# Minibinder variants against an EPS-associated MarR family regulator

The starting design was a 63-residue minibinder that sat with two helices and nearby loops against a mostly helical patch of its target, an EPS-associated MarR family transcriptional regulator from Pseudomonadota.

Target sequence: MTTQRDKLREDVKFRVLRLLQDNPEMSQRALAQAVGISTGGIHYVLNALVEKGMLKLGNFTAAEDKRRYAYVLTPKGIAAKADLTRRFMIRKLAEYDALKAEIEEVRADLSEQDLADIRATLKAGN

Starting binder sequence: DSPWTYDDVKRFLIGVIKTTKASGFSKEETLELLEERAPKFADVITREDLRKLILKFMEEAGY

The two are predicted to dock like this:
Amino acid sequence: MTTQRDKLREDVKFRVLRLLQDNPEMSQRALAQAVGISTGGIHYVLNALVEKGMLKLGNFTAAEDKRRYAYVLTPKGIAAKADLTRRFMIRKLAEYDALKAEIEEVRADLSEQDLADIRATLKAGN
Amino acid sequence: DSPWTYDDVKRFLIGVIKTTKASGFSKEETLELLEERAPKFADVITREDLRKLILKFMEEAGY
């Protein structure tokens, strides 16, 4: 049984792998900001992904500053990201369908004038 | 977890193979990785047919 905490951990892992695939030079601070967790949390996640063989440190060819390293997805990391992408999308589409169904139920309680007023409110930029 | 369909497996294989090829990983490395996932797909495809499909998509990707 997948818990809400497990789903959140999967989402963080997925977002980190996705960001690094698109932006391998991204700093840990930038990753933390983009994912919405602490820098310490990002450090923990990156180390765990390296330990699992999903990431490895690659040499960064910045001429004068060797302090910068790129995290590179391994083949295992590429496959893990693909699996997490599928699971993420299934979960999000199910959430979307549930929300859509709830909106349709509530819409039945509204008049045409109510709907027109609501549309006008949304169009006003809010 | 939602069950895998045959089309899901195909899309997964194609995506991984294209990415590993573009990233410079070897054919052997990628093949080994994908075959390790055979138990995950057992309800959809046999291990033998999975290997054939992987090799087909690898050839199409330029491996």

The binder's Phe12, Val16, Thr19, Thr20, Phe25, Glu29, Leu33 and Arg37 covered a largely nonpolar surface around the target's Pro75, Ile78, Ala79 and Ala82. Further along, binder Pro3, Trp4 and Asp8 met target Arg86, and binder Lys40 paired with target Asp83.

All structures and binding effects described here were computed, not measured. Each design was compared with the baseline, meaning the best design up to that point.

Design 1. Aspartate 8, which formed a salt bridge from the binder's first helix to target Arg86, was changed to glutamate. The design came out ahead in the prediction and became the baseline. Glu8 kept the bridge and also lay against Arg86, probably because its extra methylene gave it more reach.

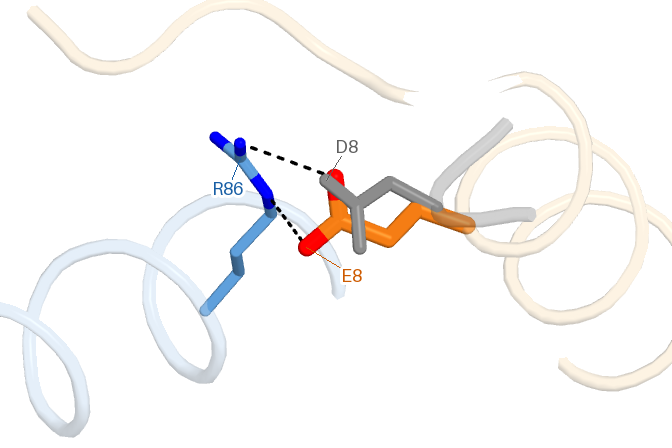
Aspartate 8 to glutamate beside target Arg86, with the old side chain in gray, the new one in orange and the target residue in blue. In every panel, a dashed line is a polar contact in that particular model; the discussion ignores those that don't recur across predictions.

Design 2. Glutamate 8, now paired with target Arg86, was changed to glutamine. The calculation disfavored this, and Glu8 stayed. The binder could not be placed reliably. Glutamine is about the same size but neutral, which suggested that the negative charge mattered.

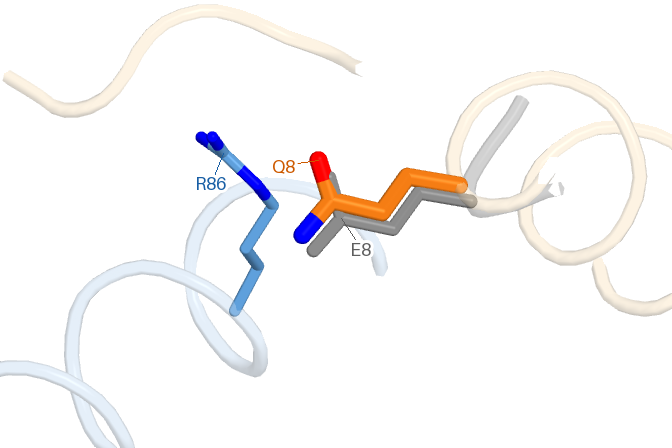
Glutamate 8 to glutamine, shown with target Arg86.

Design 3. Leucine 33 in the binder's second helix, resting on target Pro75, Lys76 and Ala79, was changed to tryptophan. This was predicted to weaken binding greatly and was dropped. No dependable complex emerged, perhaps because the indole was too bulky to fit between the helices.

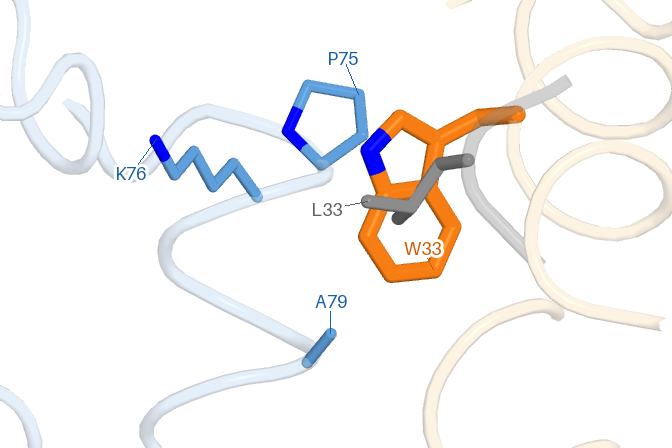
Leucine 33 to tryptophan, with target Pro75, Lys76 and Ala79.

Design 4. Phenylalanine 25, a binder loop residue touching target Thr74, Pro75 and Ile78, was changed to tyrosine. The calculation favored the change, and it was carried forward. Tyr25 retained those contacts, reached target Lys56 and hydrogen-bonded to the backbone of target Leu73. The hydroxyl apparently added a polar anchor without disturbing the ring's fit.

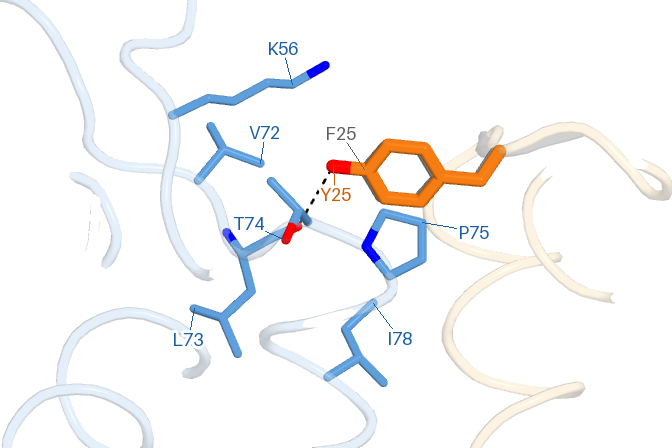
Phenylalanine 25 to tyrosine among target Lys56, Leu73, Thr74, Pro75 and Ile78.

Design 5. Tryptophan 4, in the binder's N-terminal loop and lying against target Arg86, was changed to glutamine. The design came out far behind in the prediction, so Trp4 remained. Its position on the target was uncertain. A broad aromatic face suits an arginine side chain, and glutamine likely could not stand in for it.

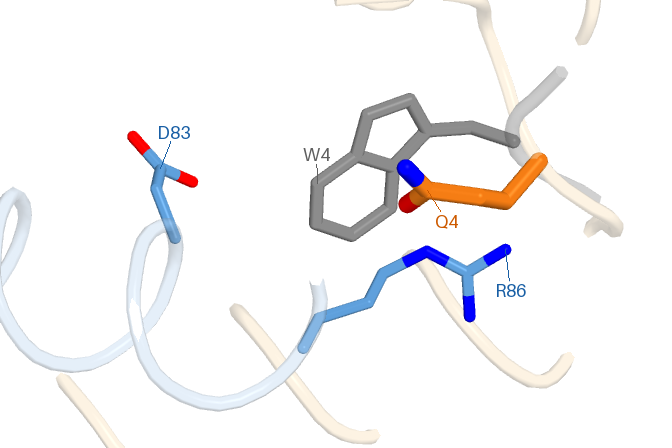
Tryptophan 4 to glutamine near target Asp83 and Arg86.

Design 6. Tyrosine 25, which contacted target Lys56, Thr74, Pro75, Ile78 and the Leu73 backbone, was changed to threonine. Strongly disfavored by the calculation, the change was set aside. Thr25 touched only Pro75, while binder Phe12 lost target Ala79 and binder Thr20 lost Pro75. The short side chain seemingly could not span the site, loosening its neighbors too.

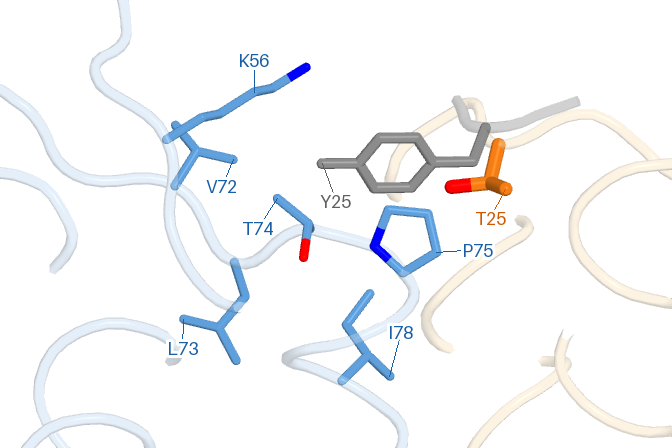
Tyrosine 25 to threonine, with target Lys56, Leu73, Thr74, Pro75 and Ile78.

Design 7. Tyrosine 25, with the same ring contacts and backbone hydrogen bond, was changed to arginine. Predicted binding was much weaker, and the baseline kept Tyr25. The model gave no trustworthy arrangement. A flexible cation may have been a poor replacement for a flat ring, especially beside target Lys56.

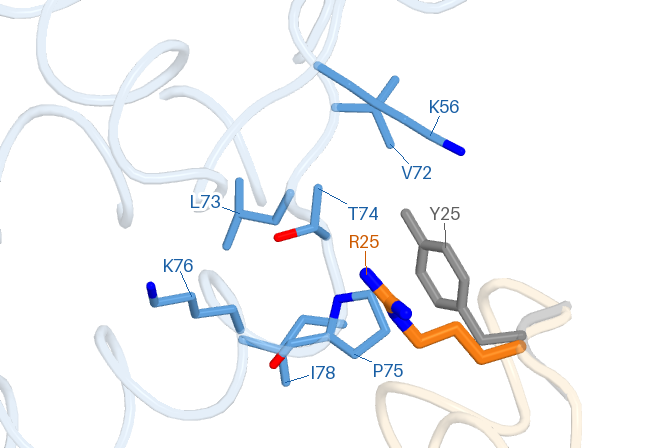
Tyrosine 25 to arginine, overlaid on the baseline pose near target Lys56, Leu73, Pro75 and Ile78.

Design 8. Phenylalanine 12 in the first helix, covering target Ala79 and Ala82, was changed to lysine. This design fell far behind in the prediction and was discarded. It had no clear docking position, plausibly because burying a charge against alanine methyl groups is costly.

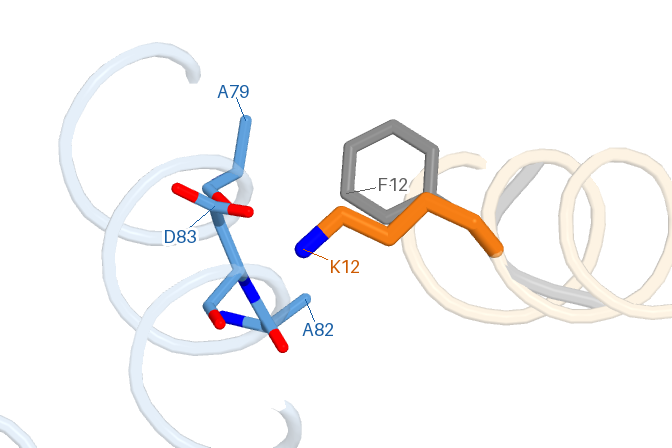
Phenylalanine 12 to lysine, overlaid on the baseline pose with target Ala79, Ala82 and Asp83.

Design 9. Glutamate 29 in the second helix, in contact with target Pro75, was changed to phenylalanine. The calculation heavily disfavored it, leaving the baseline as it was. Phe29 still touched Pro75, so the contacts did not explain the result.

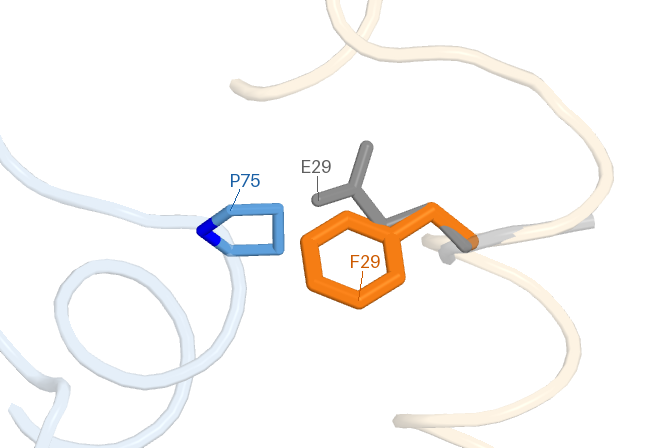
Glutamate 29 to phenylalanine beside target Pro75.

Design 10. Glutamate 8, the salt-bridge partner of target Arg86, was changed to leucine. The change was predicted to weaken binding and was not kept. Leu8 lay against Arg86 without the bridge, the backbone hydrogen bonds from binder Ser2 and Pro3 to Arg86 disappeared, and binder Glu29 left target Pro75. The charge pair may have held the arginine in place for the loop.

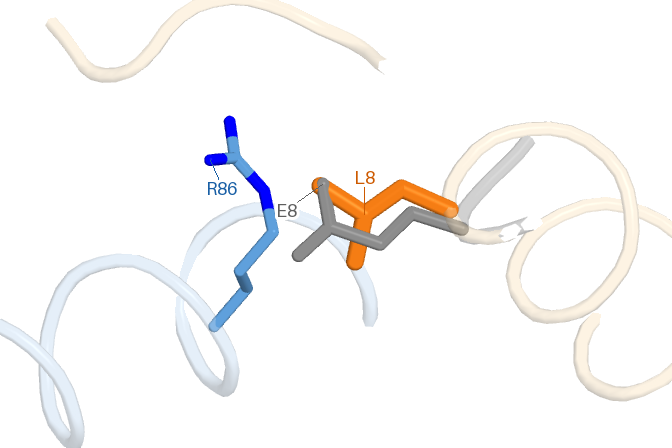
Glutamate 8 to leucine next to target Arg86.

Design 11. Glutamate 29, which touched target Pro75 in the baseline, was changed to arginine. The design came out far behind in the prediction, and Glu29 was retained. No reliable binding mode was found. Repulsion from target lysines was possible, but would not explain the phenylalanine result, so the reason for preferring glutamate remained unclear.

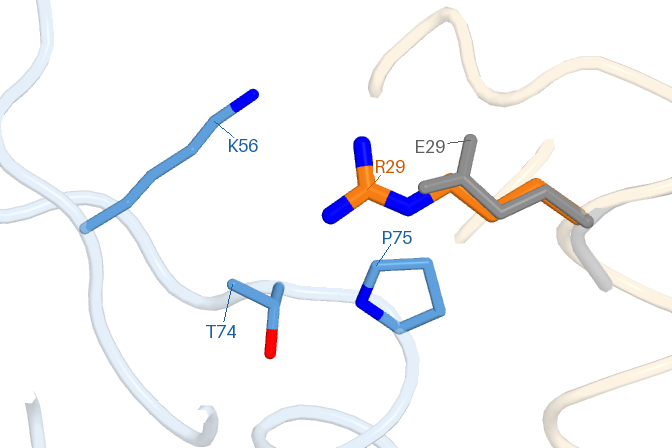
Glutamate 29 to arginine, overlaid on the baseline pose with target Lys56, Thr74 and Pro75.

Design 12. Leucine 33, set against target Pro75, Lys76 and Ala79, was changed to alanine. This was predicted to strengthen binding and entered the baseline. Ala33 still touched Pro75 and Lys76, and binder Glu36 gained a salt bridge to Lys76. Binder Phe12 and Tyr25 gained packing against target Asp83 and Leu73, respectively, although binder Glu29 lost Pro75. The smaller side chain probably let the helices settle closer together.

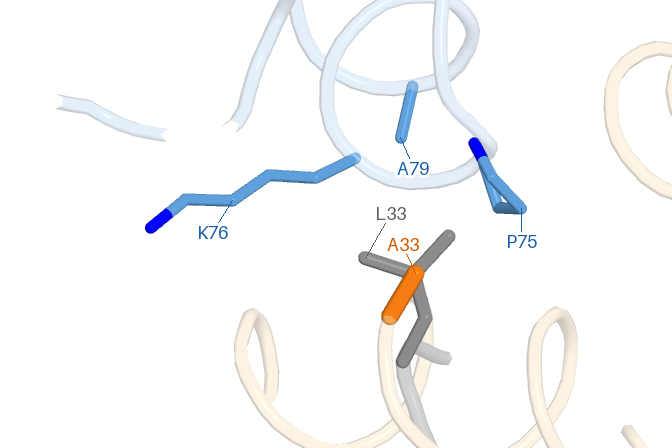
Leucine 33 to alanine, with target Pro75, Lys76 and Ala79.

Design 13. Phenylalanine 12, now spanning target Ala79, Ala82 and Asp83, was changed to isoleucine. The calculation disfavored this, and Phe12 stayed. Ile12 reached only Ala82. Elsewhere, binder Glu8 gained packing against target Arg86, and binder Val16 replaced Tyr25 against target Ile78. Isoleucine was suitably nonpolar but presumably covered less surface than the ring.

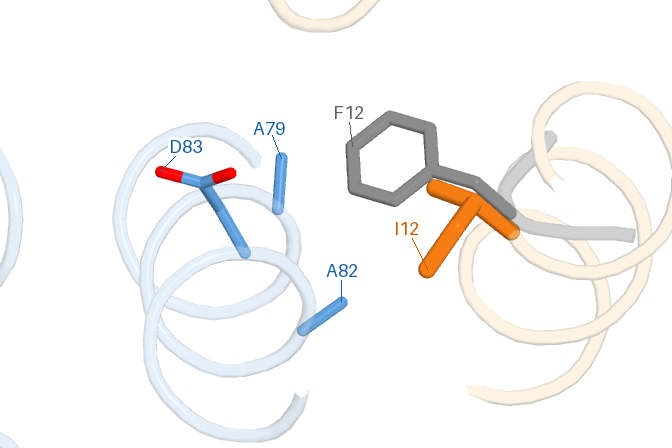
Phenylalanine 12 to isoleucine, with target Ala79, Ala82 and Asp83.

Design 14. Arginine 37 in the second helix, which lay against target Ala79 and Asp83 and formed a salt bridge with the latter, was changed to glutamate. The design came out about level in the prediction and was not adopted. Glu37 kept only Ala79, while binder Lys40 gained packing against Asp83, which may have offset the lost bridge.

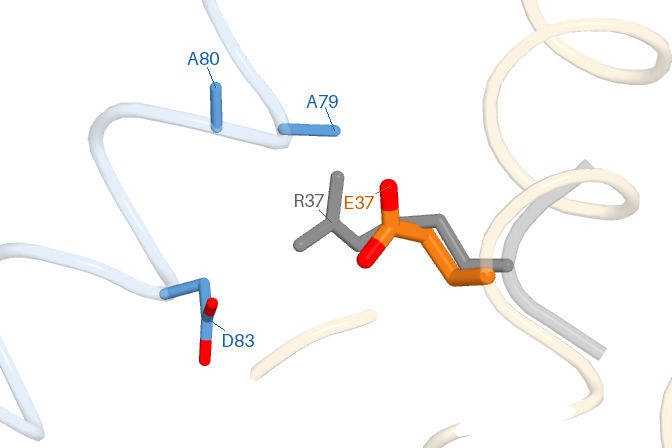
Arginine 37 to glutamate near target Ala79, Ala80 and Asp83.

Design 15. Alanine 33, touching target Pro75 and Lys76, was changed to tryptophan. Predicted binding weakened sharply, so Ala33 was kept. The complex could not be modelled with confidence. The order of alanine, then leucine, then tryptophan suggested that there was little room here.

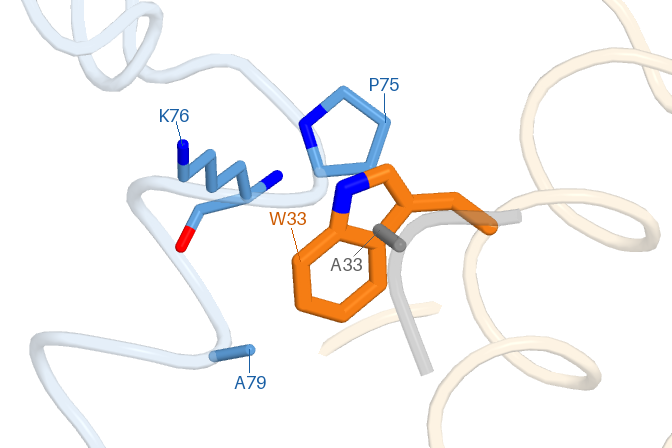
Alanine 33 to tryptophan, with target Pro75, Lys76 and Ala79.

Design 16. Valine 9, a first-helix residue with no consistent target contact, was changed to methionine. The calculation showed no real preference, and Val9 remained. Met9 made no lasting contact either, which probably explained the tolerance.

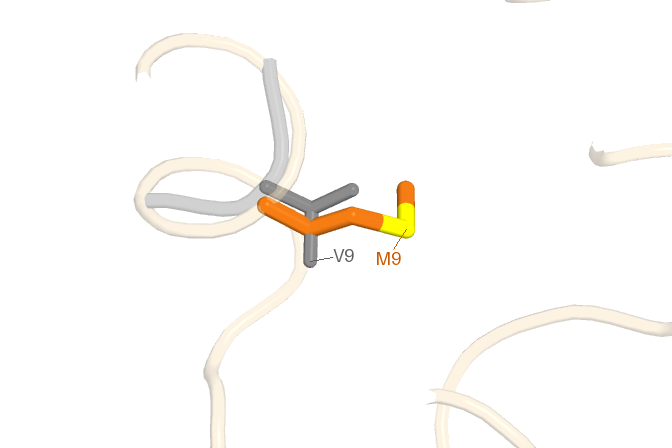
Valine 9 to methionine, with no target residue near enough to be drawn.

Design 17. Glutamate 36 in the second helix, lying against target Lys76 in a salt bridge, was changed to aspartate. Predicted binding was essentially unchanged, and the baseline stood. The shorter Asp36 only grazed Lys76, suggesting that this bridge contributed little.

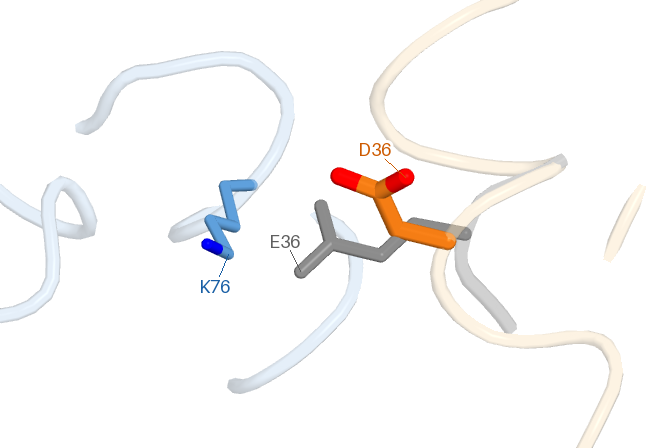
Glutamate 36 to aspartate beside target Lys76.

Design 18. Threonine 20 in the first helix, in contact with target Pro75 and Ile78, was changed to serine. The design roughly tied with the baseline in the prediction and was not carried forward. Ser20 kept only Pro75, and Ile78 lost binder Tyr25 but gained binder Val16. That repacking may have made up for the missing methyl group.

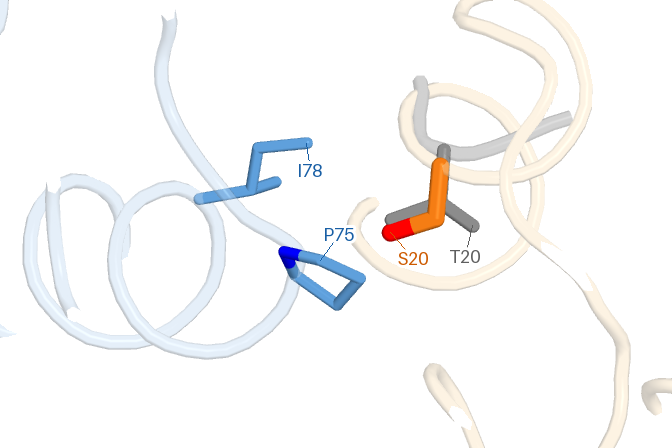
Threonine 20 to serine, with target Pro75 and Ile78.

Design 12 was the best overall. It combined aspartate 8 to glutamate, phenylalanine 25 to tyrosine and leucine 33 to alanine, and came out far ahead of the start in the prediction, with a confidently modelled interface.

Final binder sequence: DSPWTYDEVKRFLIGVIKTTKASGYSKEETLEALEERAPKFADVITREDLRKLILKFMEEAGY

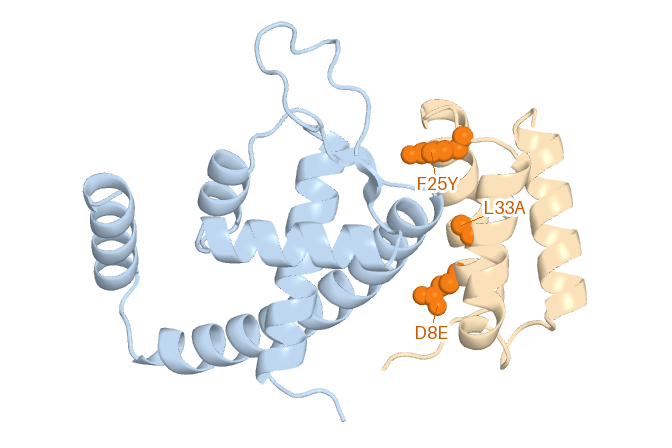
The whole final complex, with the target in pale blue, the binder in pale orange and the side chains that differ from the start as orange spheres.

Against this target, the predictions favored aromatic side chains at binder positions 4, 12 and 25: tryptophan against target Arg86, phenylalanine over target Ala79 and Ala82, and tyrosine beside target Pro75 with its hydroxyl available to the Leu73 backbone. They also favored glutamate at position 8 to pair with Arg86, a small alanine at position 33 facing the target helix and, for unclear reasons, glutamate at position 29. The individual changes tried at positions 9, 20, 36 and 37 made little computed difference, even when a salt bridge was lost. The calculations argued against removing those aromatic rings, neutralizing position 8, putting phenylalanine or arginine at position 29, or adding bulk at position 33.